The starting design was an 85-residue minibinder that laid two helices against a crossover junction endodeoxyribonuclease from Candidatus Roizmanbacteria. All structures and binding outcomes described here came from a model, and none was measured.

Target sequence: MIILAIDPGVERLGVAILTKKKHAIITCEMSDTIITPKLSSQSARIGLIYRKISAICTKFRPNQIVLERVFFAKNVKTAVAVAQVQGIIYLLGHKLKLEVTEITPNELKSAVTGYGGADKIAIKKMVDLQIKLQRKKRLDDEYDAIACGLAYLLKQRYS

Starting binder sequence: RRRRRRRRRRNGGSNSEEDREEREEEIKEIRELIARKEGVLKYLEELIEEAKAKGKDPSRLEGLFANYRFHLEEYKDLLEALEAQ

Predicted complex (target, then binder):
Amino acid sequence: MIILAIDPGVERLGVAILTKKKHAIITCEMSDTIITPKLSSQSARIGLIYRKISAICTKFRPNQIVLERVFFAKNVKTAVAVAQVQGIIYLLGHKLKLEVTEITPNELKSAVTGYGGADKIAIKKMVDLQIKLQRKKRLDDEYDAIACGLAYLLKQRYS
Amino acid sequence: RRRRRRRRRRNGGSNSEEDREEREEEIKEIRELIARKEGVLKYLEELIEEAKAKGKDPSRLEGLFANYRFHLEEYKDLLEALEAQ
């Protein structure tokens, strides 16, 4: 089972490819942060995101897309912009015949650390303990994507 | 509680070196998984202790600990079976 996990954002968007292997062994095949230029139009930034995610799907051929659901954003403009990115991810999933599943921040935290109030330090520690990561230096968005994918795969075991 | 998986041989005579290499890789992956699960259990113990010290309910953390411990024991049994042939 190969999944593409996405932590949605416009300026910075986290992506990770996770594979669930024999014996429920989970490996991270790639992770990255897609960064869009601040001075580009929203249309151009969305187009760049779409193209990069499409290229990742072509290279790694995931069976499913896992997307962190945007919740109650304090800033309405930010919420709308992130929702637009989520919309193009659903379009890409439809075009590629991939199921897109959402996971909430609370579901992510509960699955990874056992409770919905976990901070990022605890989540990062649990990721590091469970997945061998090649690089040590990562942006938070990349970690959030890895955690999203890990949480989804852990929920499949319903623990 | 122990759960054992039996591996049925379908056609083992023609690829014995490949089968040995595959088994050795599987053993290595299971050992690495066991070590990671032990690290998770140690960290969960720390989180449980922290929750108790702060007067917070550790029940969900304790449930997660028990789940990881159960799976760890299953992987240890699998490793033992693979090493014994």

On the binder's first helix, Glu26 and Glu29 formed salt bridges with target Lys22 and Lys21, respectively. Further along, Arg36 hydrogen-bonded to the backbone of target Asp128 and Leu129, while Val40, Tyr43 and Leu44 gathered around Met126 on the same target helix. From the binder's second helix, Leu64 met target Thr113, Tyr68 met Gln130, and His71 met Arg157. Both helices converged on a target loop residue, His23, enclosing it with Glu26, Ile30, Tyr75 and Leu78. This design served as the current lead until a variant improved on it.

The first step, p.Tyr68His, left predicted binding unchanged. On the binder's second helix, Tyr68 had hydrogen-bonded to target Gln130 and rested against it, whereas the shorter histidine only grazed it. That hydrogen bond therefore seemed dispensable, and the current lead stayed as it was.

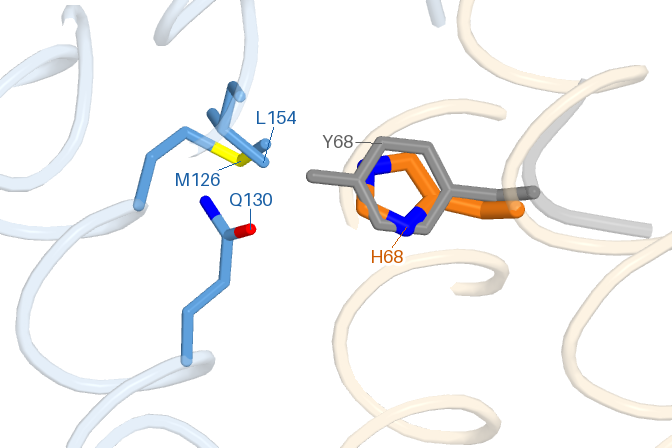
The p.Tyr68His change beside target Met126, Gln130 and Leu154, with the old side chain gray, the new one orange and target residues blue. In every panel, a dashed line is a polar contact in that particular model; the description keeps to bonds found in a majority of the models.

With p.Arg7Ser + p.Arg36Lys, the binder was less likely to bind, by the model, and could not be placed with confidence. Arg7, in the binder's N-terminal loop, had no lasting target contact. Arg36 had bonded to the backbone of target Asp128 and Leu129 and leaned on Lys132. Lysine keeps the charge but lacks arginine's broad hydrogen-bonding group, a plausible cause, although the two changes were not separated.

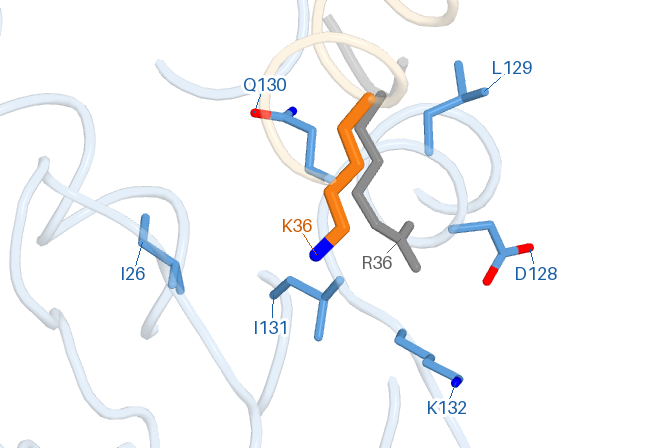
The p.Arg36Lys change with target Ile26 and the stretch from Asp128 to Lys132.

Next, p.His71Phe was predicted to impair binding. His71, on the binder's second helix, had lain against target Arg157, and the variant had no reliable pose. Phenylalanine preserves a flat ring but has no nitrogens for hydrogen bonding, so a polar ring may have suited this charged neighbor better.

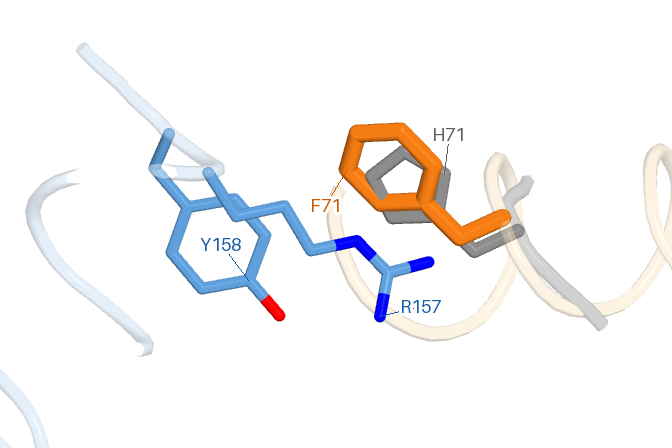
The p.His71Phe change beside target Arg157 and Tyr158.

The change p.Arg4Phe made no appreciable difference to predicted binding. Neither side chain held a steady target contact from the binder's N-terminal loop, so trading a charge for an aromatic ring apparently left the interface alone.

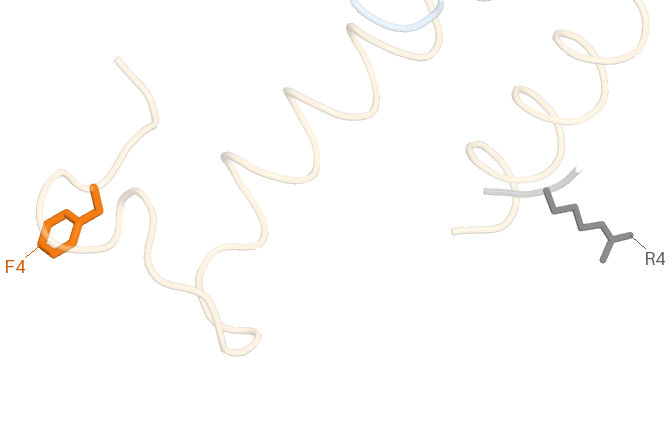
The p.Arg4Phe change, with the old binder laid onto the new pose and no target residue near enough to draw.

Shortening an acid on the first helix, p.Glu29Asp, was computed to be neutral. Binder Glu29 had paired with target Lys21 and touched Ile25. Aspartate kept only the Ile25 contact, while binder Arg36 picked up contact with target Gln130. The salt bridge did not appear essential, and the change was not kept.

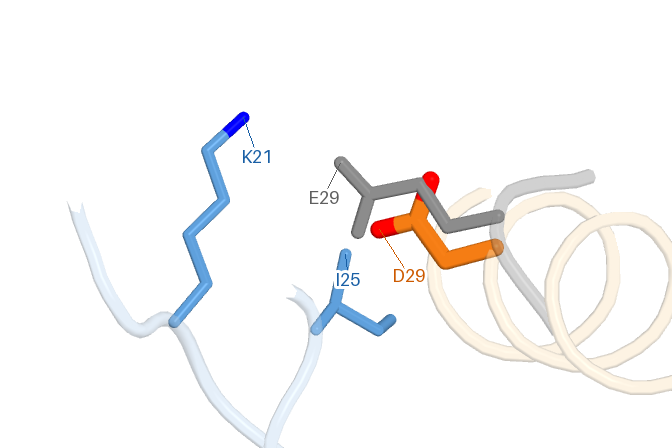
The p.Glu29Asp change beside target Lys21 and Ile25.

After p.Leu44Thr, predicted binding was about the same. Leu44, on the binder's first helix, had pressed against target Met126, which the smaller, more polar threonine scarcely reached. Elsewhere, binder Tyr43 gained contact with target Ala122, and binder Tyr68 stopped packing against Gln130. These shifts may have roughly balanced.

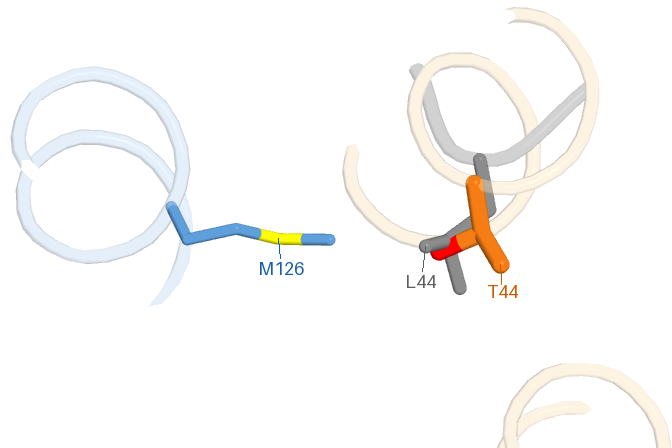
The p.Leu44Thr change beside target Met126.

The pair p.Arg60Glu + p.Tyr68Ser, both on the second helix, was expected to reduce affinity and gave no dependable pose. Binder Arg60 had only brushed target Ser110 and Gly114, while Tyr68 had engaged Gln130. Histidine had been tolerated at 68, but tiny serine might have left a gap. The simultaneous charge reversal at 60 prevented a firm attribution.

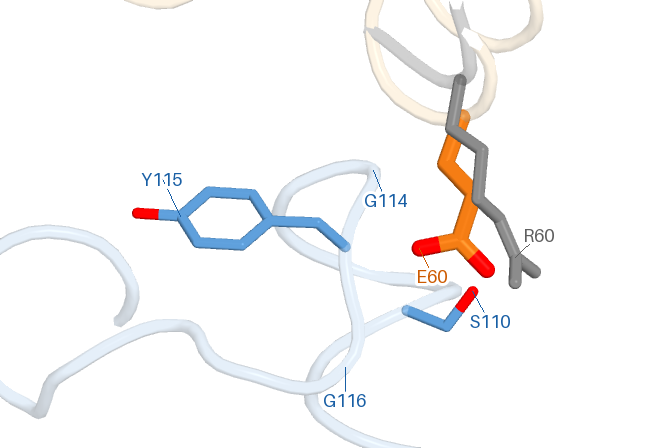
The p.Arg60Glu change near target Ser110, Gly114, Tyr115 and Gly116.

For p.Glu29Phe + p.Ile30Thr, predicted binding was sharply reduced, and the model found no convincing placement. On the binder's first helix, Glu29 had engaged target Lys21 and Ile25, and Ile30 had sat against His23. A bulky, uncharged ring at 29 could have fitted poorly, or threonine could have weakened the nonpolar support for His23, or both.

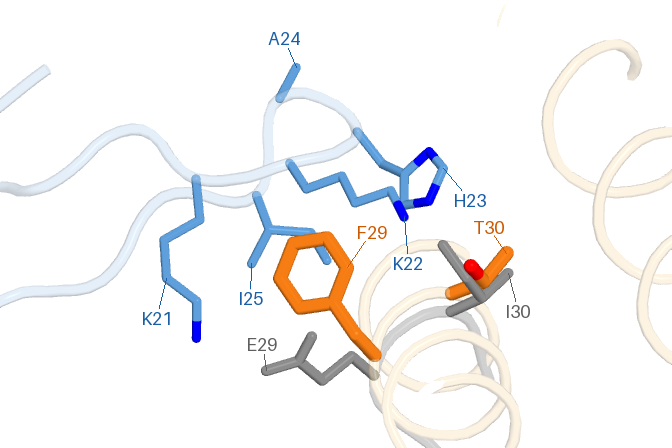
The p.Glu29Phe + p.Ile30Thr changes beside target Lys21 to Ile25, with the variant laid onto the earlier design's pose.

The combination p.Glu29Tyr + p.Leu44Ile was computed to be strongly unfavorable. With the pose uncertain, nothing could be said about what replaced the contacts of binder Glu29 with target Lys21 and Ile25, or of Leu44 with Met126. Threonine, branched like isoleucine, had been tolerated at 44, so suspicion fell on the ring at 29, though no variant tested it alone.

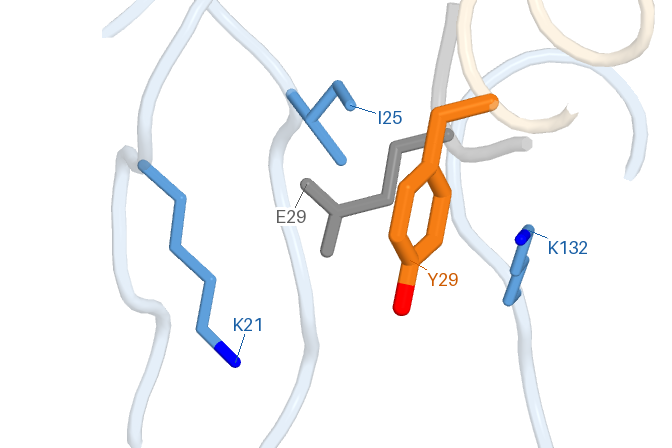
The p.Glu29Tyr change near target Lys21, Ile25 and Lys132.

Introducing p.Leu61Arg was predicted to improve binding greatly. From the binder's second helix, Leu61 had barely reached target Thr113 and Gly114. Arginine lay against Gly114 and Tyr115, and binder Tyr43 added contact with target Ala122. Its greater length and flat, polar tip probably suited this loop, where glycine leaves the backbone accessible. This variant became the current lead.

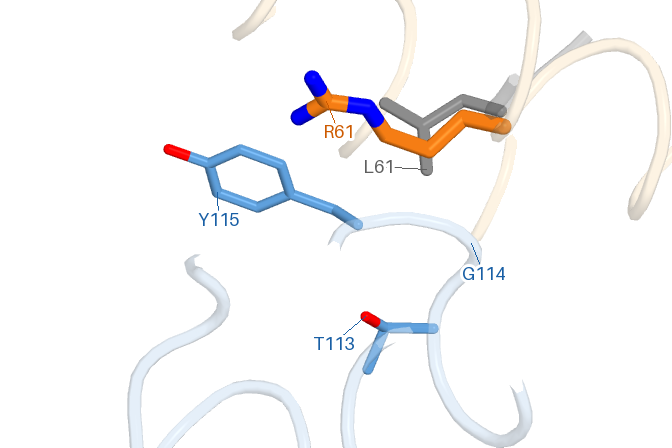
The p.Leu61Arg change beside target Thr113, Gly114 and Tyr115.

On that background, p.Ile30Val + p.Val40Leu made the binder far less likely to bind, by the model, with no trustworthy pose. On the first helix, Ile30 had supported target His23, and Val40 had nestled among Met126, Leu129 and Gln130. Both changes preserved nonpolar character, which suggested that size or shape mattered: a gap at 30, crowding at 40, or both.

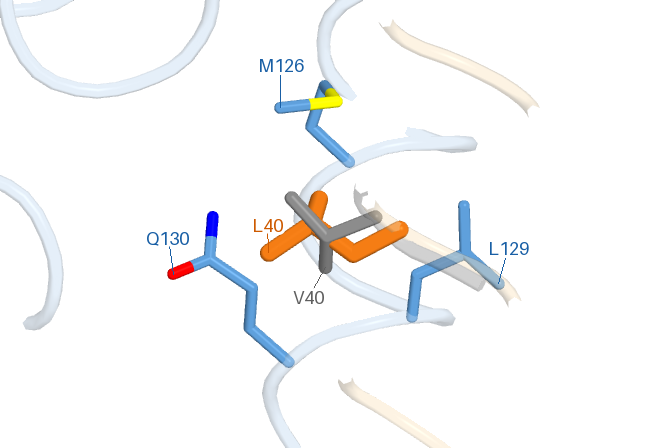
The p.Val40Leu change among target Met126, Leu129 and Gln130.

The single change p.Tyr43His was expected to reduce affinity severely. From the binder's first helix, Tyr43 had spread across target Ala122, Lys125, Met126 and Leu129, and the variant could not be positioned reliably. A smaller, more polar ring probably could not cover this largely nonpolar helical face.

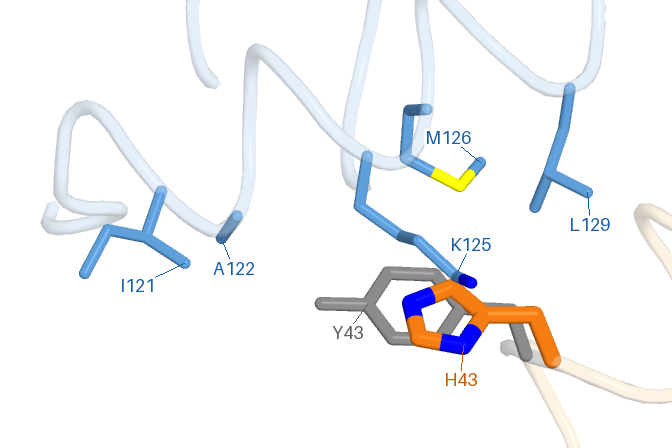
The p.Tyr43His change facing target Ile121, Ala122, Lys125, Met126 and Leu129.

Tried on the current lead, p.Glu29Asp left predicted binding essentially unchanged. Here binder Glu29 lacked its salt bridge and only skimmed target Ile25, while aspartate made fuller contact with that residue. Either acid seemed acceptable, and glutamate was retained.

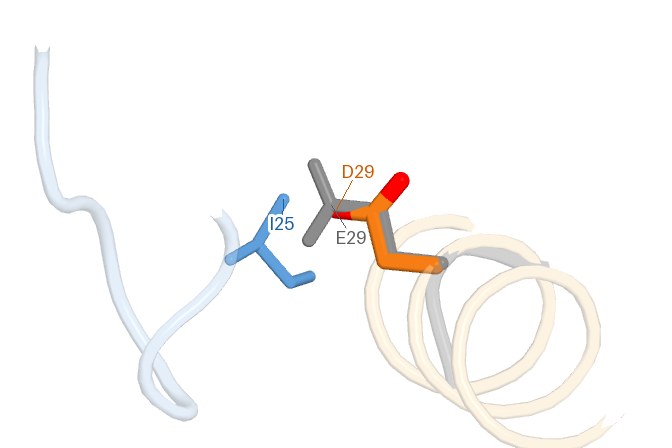
The p.Glu29Asp change beside target Ile25.

The step p.Arg60Glu + p.Tyr68His was expected to enhance affinity. Where binder Arg60 had just grazed target Ser110 and Gly114, glutamate hydrogen-bonded to the serine and settled against the glycine. Binder Arg61 also gained a backbone-to-backbone hydrogen bond with Gly114. His68 gave up the bond to target Gln130, only lightly touching it, Met126 and Tyr158.

Since His68 alone had been neutral earlier, Glu60 was the likelier contributor, its carboxylate being a good partner for a serine hydroxyl. It was never tested alone, however, and had fared poorly in the design with Ser68 and Leu61. Both changes entered the current lead.

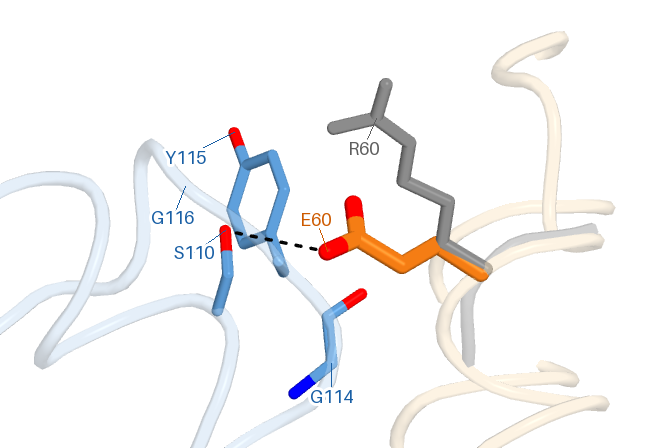
The p.Arg60Glu change beside target Ser110, Gly114, Tyr115 and Gly116.

Predicted binding was reduced by p.Glu60Arg + p.Glu74Lys, both on the binder's second helix. Arginine at 60 lost the hydrogen bond to target Ser110 and merely brushed it and Gly114. Glu74 had faintly touched target Arg157, whereas lysine made no stable contact. The lost bond could have mattered, as could added positive charge near a lysine- and arginine-rich surface.

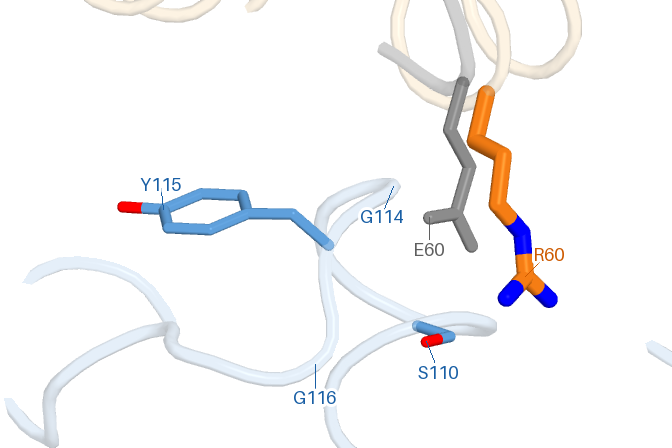
The p.Glu60Arg change near target Ser110, Gly114, Tyr115 and Gly116.

Repeating p.Arg4Phe on the current lead was computed to be neither favorable nor unfavorable. This binder loop position again formed no persistent target contact with either side chain, and the change was set aside.

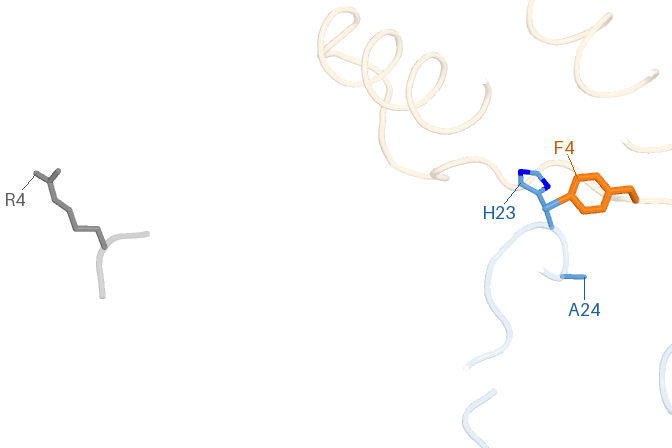
The p.Arg4Phe change with target His23 and Ala24, the old binder laid onto the new pose.

With p.Leu33Val, the binder was more likely to bind, by the model. Both leucine and valine rested on target Ile25, a strand residue facing the first helix. Nearby, binder Glu29 regained its salt bridge with target Lys21, and binder Arg36 came to rest against Leu129. The shorter side chain may have let the helix seat better while preserving the nonpolar contact. Val33 was carried into the current lead.

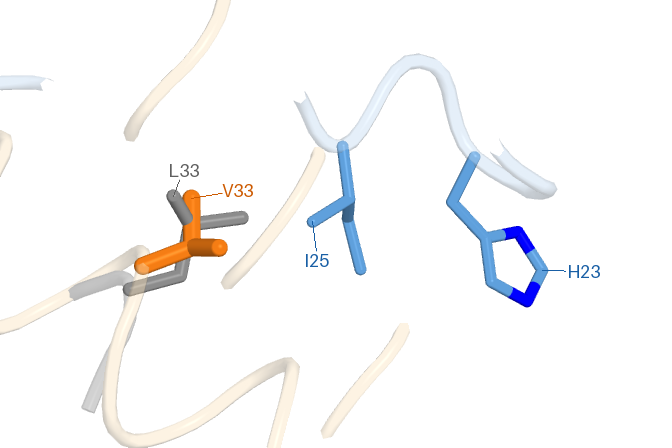
The p.Leu33Val change beside target His23 and Ile25.

The change p.Leu44Phe was predicted to impair binding substantially. Binder Leu44 had contacted target Met126, and the ring additionally reached Thr113 and Gly114, while binder Tyr75 gained a hydrogen bond to the backbone of target Ala24. However, binder Ile30 lost its contact with His23, Tyr43 lost Ala122, and Arg61 lost its backbone bond to Gly114. The extra bulk probably shifted the binder, trading established contacts for less useful ones, and leucine was kept.

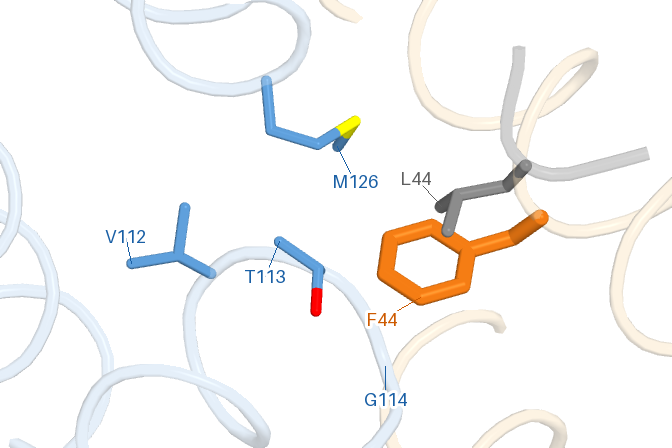
The p.Leu44Phe change among target Val112, Thr113, Gly114 and Met126.

The best design overall carried p.Leu33Val + p.Arg60Glu + p.Leu61Arg + p.Tyr68His. It was far more likely to bind than the starting design, by the model, and its interface was predicted with confidence.

Final binder sequence: RRRRRRRRRRNGGSNSEEDREEREEEIKEIREVIARKEGVLKYLEELIEEAKAKGKDPSEREGLFANHRFHLEEYKDLLEALEAQ

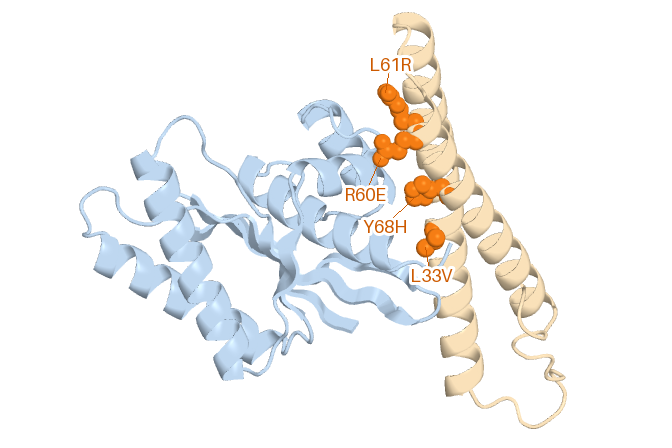
The whole final complex, with the target pale blue, the binder pale orange and side chains that differ from the start as orange spheres.

For the target helix around Met126, the predictions favored a large aromatic residue at binder position 43 and modest side chains beside it, namely Val40 and Leu44. Arg36 reached the backbone at that helix's end. At target Ser110 and the Gly114 loop, they favored a long arginine at 61, the clearest single gain, and, less certainly, a hydrogen-bond acceptor such as glutamate at 60.

Along the target strand, the predictions favored a compact valine at binder position 33 and accepted either acid at 29. Target His23 stayed enclosed by binder Glu26, Ile30, Tyr75 and Leu78, although none of these was tested alone. Binder His71 finally hydrogen-bonded to target Arg157, consistent with a preference for a polar ring, while position 68 accepted tyrosine or histidine.

The predictions argued most directly against histidine at binder position 43 and phenylalanine at 44 or 71. Paired changes also cast doubt on rings at 29, smaller residues at 30, lysine at 36 or 74, leucine at 40 and serine at 68. Overall, they favored side chains sized to fit this surface, with polar groups placed to meet its loops and helix ends.